Scientist: The surface this antibody Fv covers is a patch of helices, loops and a strand on a glutaredoxin domain-containing protein from Roseateles.

The target is: MDKTKGRSAKQFWPLLLIVLGVWSLSQAASWWLARSQAQTLRELAKPGDIRMISSTTCVFCEKARRWMTAQAVPFQECFIETDAACMSEYQARGARGTPTMVVRGQTQLGFDKQRVAQALKL

The starting design is: VH: QVQLVQSGAEVKKPGASVKVSCKGSGYNFTTSYMHWVRQAPGQRLEWIGEIFPPVRKARYNQKFKGRVTLTVDISASTAYMELSSLRSEDTAVYYCARLHGSDDGVDIWGQGTLVTVSS VL: DVVMTQSPLSLPVTPGEPASISCRSSQSLVDSNGDTYLNWYLQKPGQSPQLLIYGVSNRASGVPDRFSGSGSGTDFTLKISRVEAEDVGVYYCMQSLLDPETFGQGTKVEIK

Colleague: The structures and binding effects we discuss are all computed, and none is measured. H: and L: mark the antibody's heavy and light chains, and target residues have no prefix. Numbering is sequential along each chain.

Scientist: What does H:Tyr33→Phe do? The tyrosine lies against Arg65 and Arg66.

Colleague: It is predicted to bind far worse, with no reliable pose. Only the hydroxyl is removed, which suggests that a polar tip matters beside these arginines.

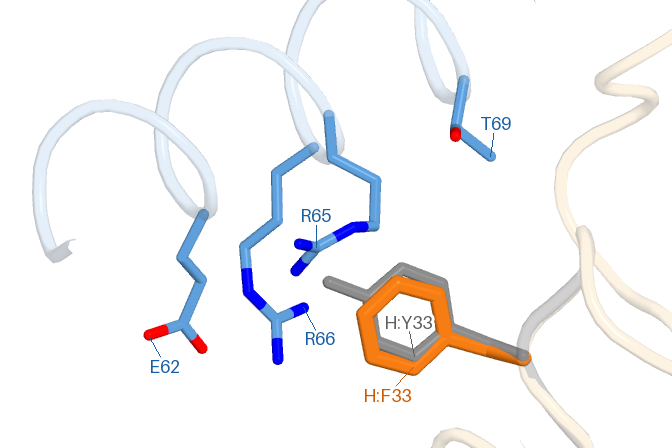
H:Tyr33→Phe laid onto the parent pose near Arg65 and Arg66, with the old side chain gray, the new one orange and target residues blue. Here and below, any dashes link polar atoms that lie close in one sampled model; only those that persist from model to model count as bonds in the text.

Scientist: L:Asp35 hydrogen-bonds to Trp67 and rests against Gln71. What about L:Asp35→His?

Colleague: Computed binding goes down sharply, and the placement becomes uncertain. A bulkier, mostly neutral ring probably cannot stand in for the carboxylate.

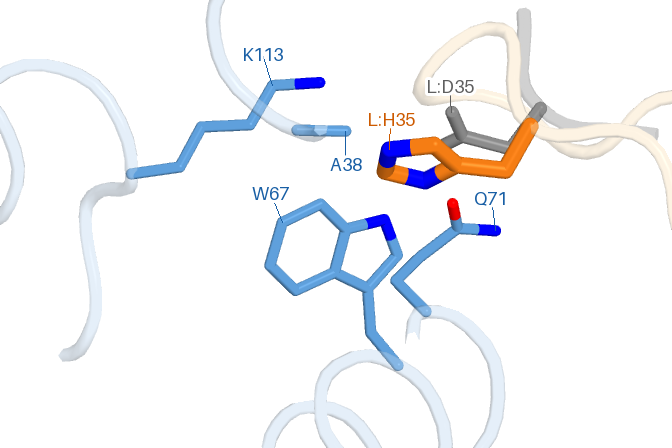
L:Asp35→His overlaid on the parent pose near Trp67 and Gln71.

Scientist: H:Arg59 sits close to another positive charge, Arg66. How does H:Arg59→Tyr fare?

Colleague: It comes out about level, so the parent sequence stays. The tyrosine hydrogen-bonds to Glu62 and contacts appear elsewhere, including a hydrogen bond from H:Tyr33 to Arg65. Why these bring no gain is unclear.

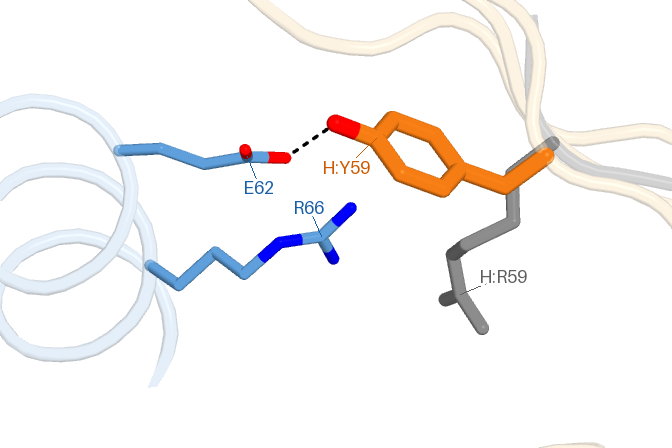
H:Arg59→Tyr with Glu62 and Arg66.

Scientist: And H:Arg59→Thr, at that same spot beside Arg66?

Colleague: Computed binding hardly moves. Threonine only grazes Arg66. Neither neutral replacement helps, so the repulsion seems to cost little.

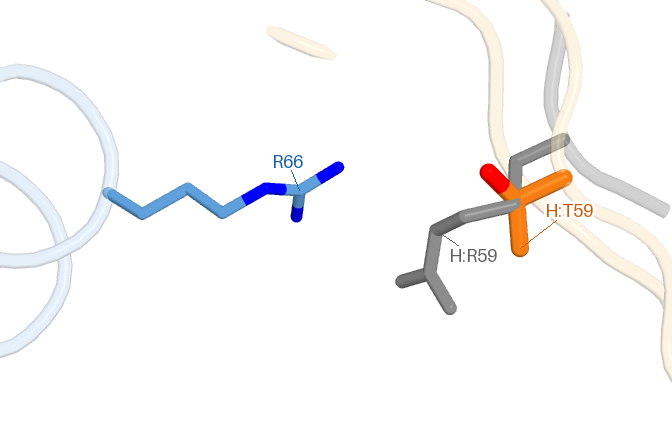
H:Arg59→Thr beside Arg66.

Scientist: H:Pro54 rests on Phe79. What happens with H:Pro54→Phe?

Colleague: That variant comes out far behind in the prediction, without a dependable pose. Proline may shape this loop, CDR-H2, or the larger ring may not fit.

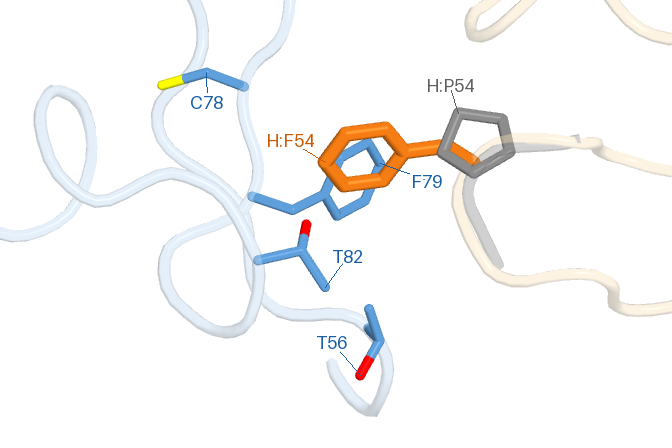
H:Pro54→Phe placed on the parent pose near Thr56 and Phe79.

Scientist: Its neighbor contacts Thr56. What about H:Val55→Asn?

Colleague: It is predicted to bind about as well, and valine stays. Asparagine still meets Thr56, while L:Asp35 settles against Trp67. A small polar side chain appears tolerable here.

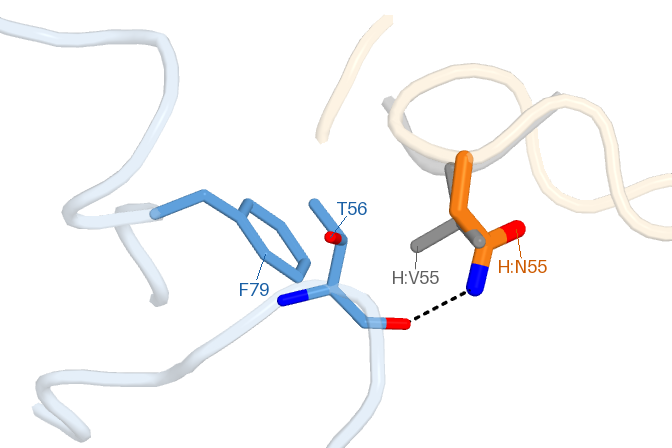
H:Val55→Asn with Thr56 and Phe79.

Scientist: And H:Val55→Leu, at the same contact with Thr56?

Colleague: This swap is predicted to boost binding, and it joins the parent sequence. Leucine touches both Thr56 and Phe79, and H:Tyr33 gains a hydrogen bond to Arg65. The longer aliphatic chain probably covers nonpolar surface beyond valine's reach.

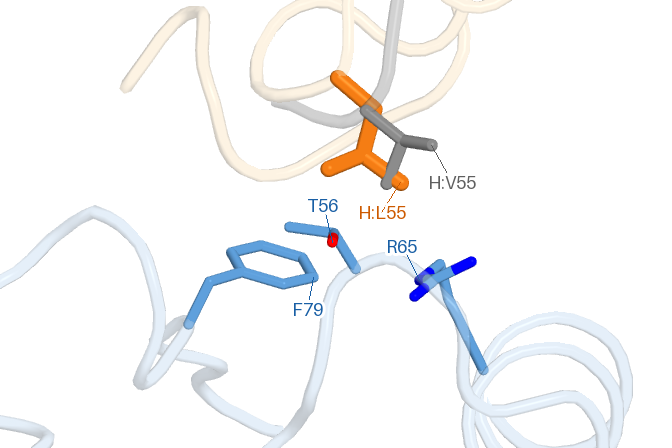
H:Val55→Leu with Thr56, Arg65 and Phe79.

Scientist: With leucine against Thr56 and Phe79, what does H:Leu55→His do?

Colleague: It is computed to be strongly unfavorable, and no trustworthy pose emerges. A rigid, polar ring may fit poorly where the flexible hydrocarbon sits.

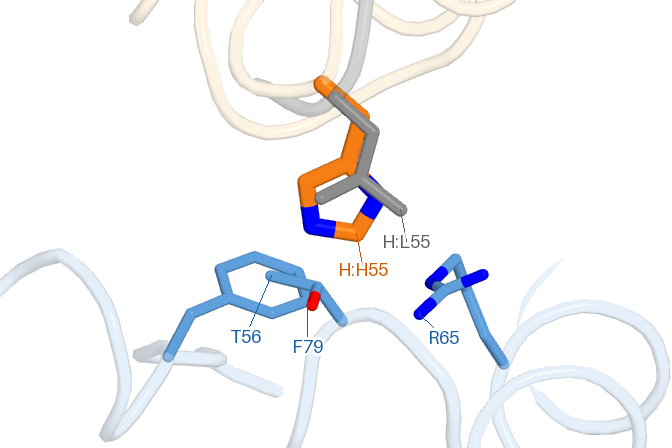
H:Leu55→His overlaid on the parent pose near Thr56 and Phe79.

Scientist: How does H:Pro54→Phe, at the Phe79 contact, fare with leucine next door?

Colleague: Again it is predicted to bind far worse, with an uncertain pose. The problem apparently persists whether the neighbor is valine or leucine.

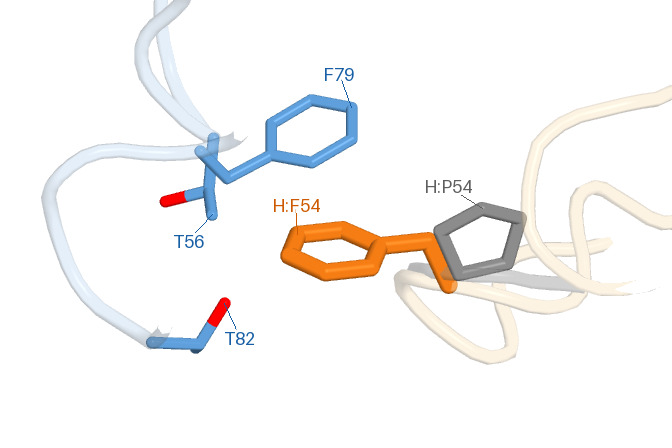
H:Pro54→Phe laid onto the parent pose near Thr56, Phe79 and Thr82.

Scientist: H:Thr31 has no consistent contact with the target. What about H:Thr31→Ile?

Colleague: The prediction is essentially unchanged, so threonine stays. Isoleucine brushes Phe75 and Gln76, probably too lightly to matter.

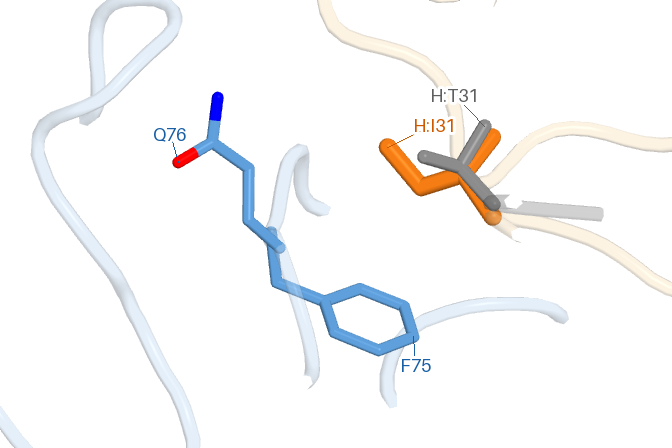
H:Thr31→Ile with Phe75 and Gln76.

Scientist: The framework residue L:Tyr54 lies against Arg42 and Ala72. What follows from L:Tyr54→Asp?

Colleague: Computed binding goes down a long way. Aspartate scarcely reaches either residue, and H:Tyr33 loses its hydrogen bond to Arg65, though L:Asp35 gains contact with Gln71. A negative charge near Arg42 seems a poor substitute for the ring's reach and breadth.

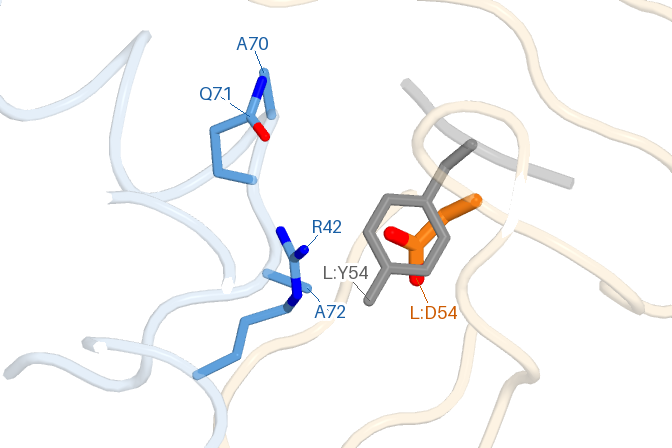
L:Tyr54→Asp with Arg42, Gln71 and Ala72.

Scientist: H:Phe52 presses against Arg65 and Phe79. How does H:Phe52→Glu do?

Colleague: It is predicted to diminish binding greatly, leaving no reliable pose. Glutamate could in principle pair with Arg65, but losing the aromatic surface probably costs more.

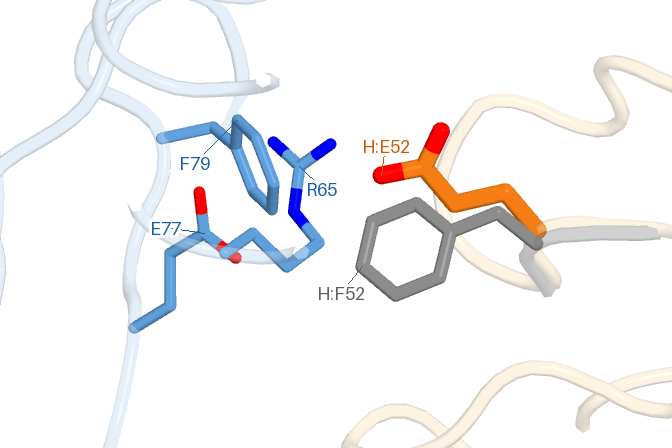
H:Phe52→Glu placed on the parent pose near Arg65 and Phe79.

Scientist: And the opposite charge at those contacts, H:Phe52→Arg?

Colleague: That also comes out far behind, with its placement in doubt. Since both charges fare badly, the site likely favors a nonpolar ring.

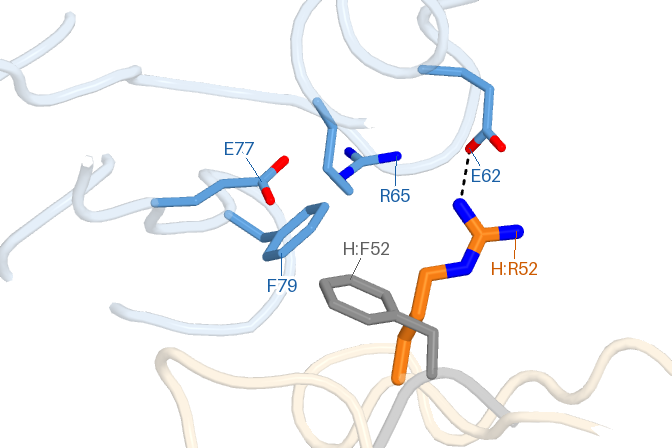
H:Phe52→Arg with Glu62, Arg65, Glu77 and Phe79.

Scientist: In CDR-H3, H:Asp107 makes no lasting target contact. What does H:Asp107→Gly do?

Colleague: It comes out ahead in the prediction and is carried forward. Glycine makes no lasting contact either, and H:Ser102 loses its packing against Phe75, so the contacts don't explain the gain. Altered loop shape or charge is a possibility.

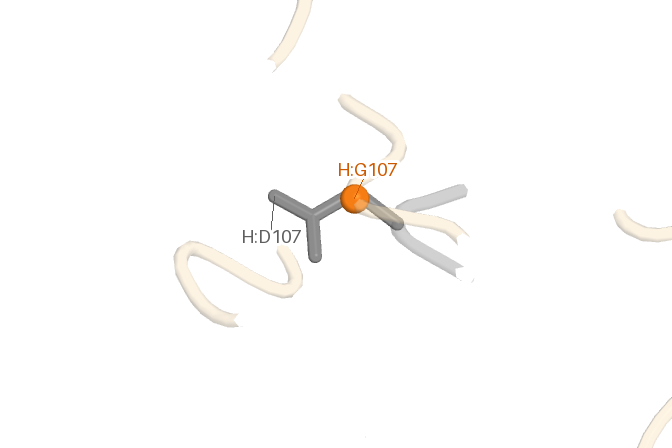
H:Asp107→Gly, with no target residue close enough to draw.

Scientist: In CDR-L1, L:Asn33 just skims Ala34 and Lys113. What about L:Asn33→Asp?

Colleague: Computed binding goes up, and the swap enters the parent sequence. Aspartate forms a salt bridge with Lys113. The likely benefit is a complementary charge with almost no change in size.

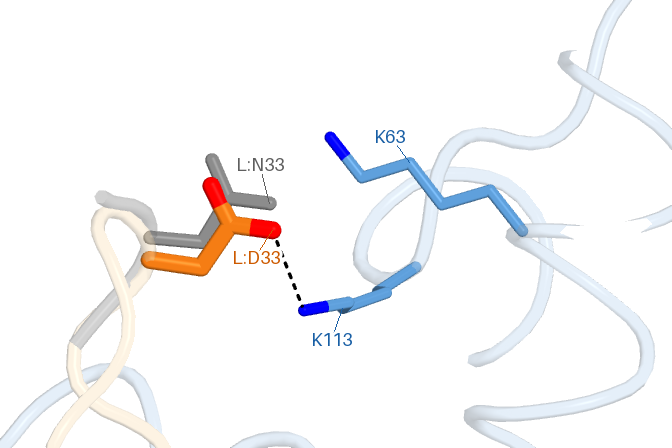
L:Asn33→Asp with Lys63 and Lys113.

Scientist: H:Ser102 now lightly touches Thr69, Ala72 and Val73. How does H:Ser102→Pro compare?

Colleague: The two are about even in the prediction, and serine stays. Proline rests against Phe75, but its backbone constraint may offset that contact.

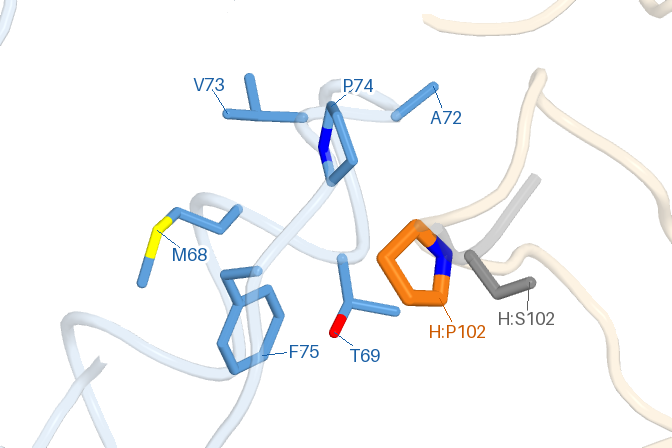
H:Ser102→Pro with Thr69, Ala72, Val73 and Phe75.

Scientist: Back at the contact with Thr56 and Phe79, what does H:Leu55→Phe do?

Colleague: It is predicted to bind worse, so leucine stays. Phenylalanine keeps both contacts, but H:Lys57 loses its salt bridge to Glu62, while L:Asp33 gains one to Lys63. The larger ring may shift the interface unfavorably.

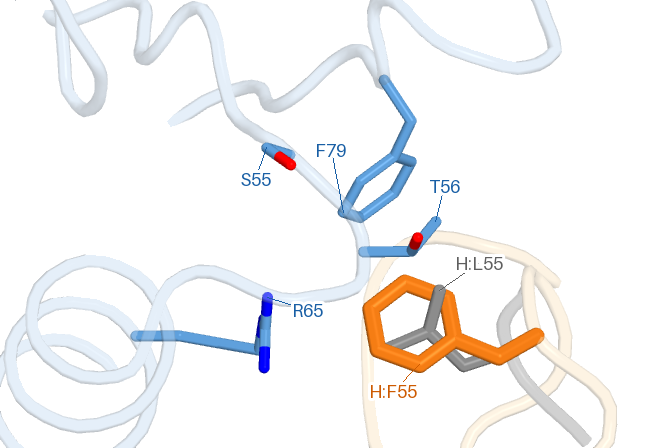
H:Leu55→Phe with Thr56, Arg65 and Phe79.

Scientist: Which variant is best overall?

Colleague: The one combining H:Val55→Leu, H:Asp107→Gly and L:Asn33→Asp. It is predicted to bind far better than the starting design, and its interface is modelled with confidence.

Its sequence is: VH: QVQLVQSGAEVKKPGASVKVSCKGSGYNFTTSYMHWVRQAPGQRLEWIGEIFPPLRKARYNQKFKGRVTLTVDISASTAYMELSSLRSEDTAVYYCARLHGSDDGVGIWGQGTLVTVSS VL: DVVMTQSPLSLPVTPGEPASISCRSSQSLVDSDGDTYLNWYLQKPGQSPQLLIYGVSNRASGVPDRFSGSGSGTDFTLKISRVEAEDVGVYYCMQSLLDPETFGQGTKVEIK

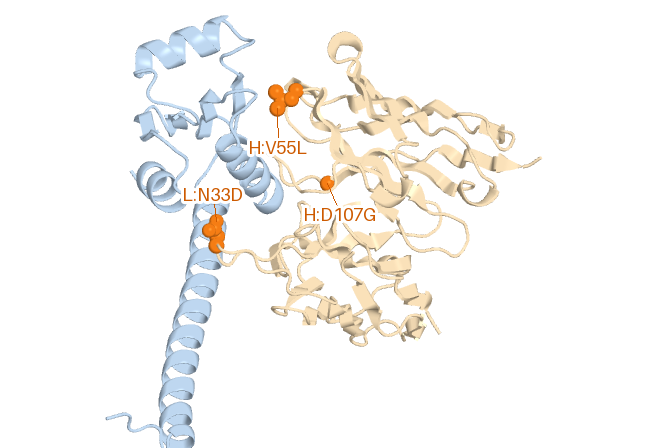
The whole final complex, with the target pale blue, the binder pale orange and side chains that differ from the start as orange spheres.

Scientist: So what does this target want from a binder?

Colleague: The predictions favor closely fitted nonpolar side chains around Phe79: aromatic H:Phe52, compact H:Pro54 and aliphatic H:Leu55, which also reaches Thr56. Beside them, H:Tyr33 lies against Arg65 and Arg66 and hydrogen-bonds to Arg65. Salt bridges join H:Glu50 to Arg66 and H:Lys57 to Glu62, though no variant replaces either binder residue.

On the light chain, they favor acids facing Lys113. Both L:Asp33 and L:Asp35 pair with it, and L:Asp35 also hydrogen-bonds to Trp67. L:Tyr54 supplies a broad ring against Arg42, Gln71 and Ala72, plus a hydrogen bond to Arg42. Away from the contacts, H:Gly107 is preferred to aspartate, while the swaps at H:Thr31, H:Arg59 and H:Ser102 make little difference.

The predictions argue against removing the hydroxyl of H:Tyr33, trading H:Phe52 for a charged residue or L:Tyr54 for a short acid, and putting aromatic rings in place of H:Pro54, H:Leu55 or L:Asp35.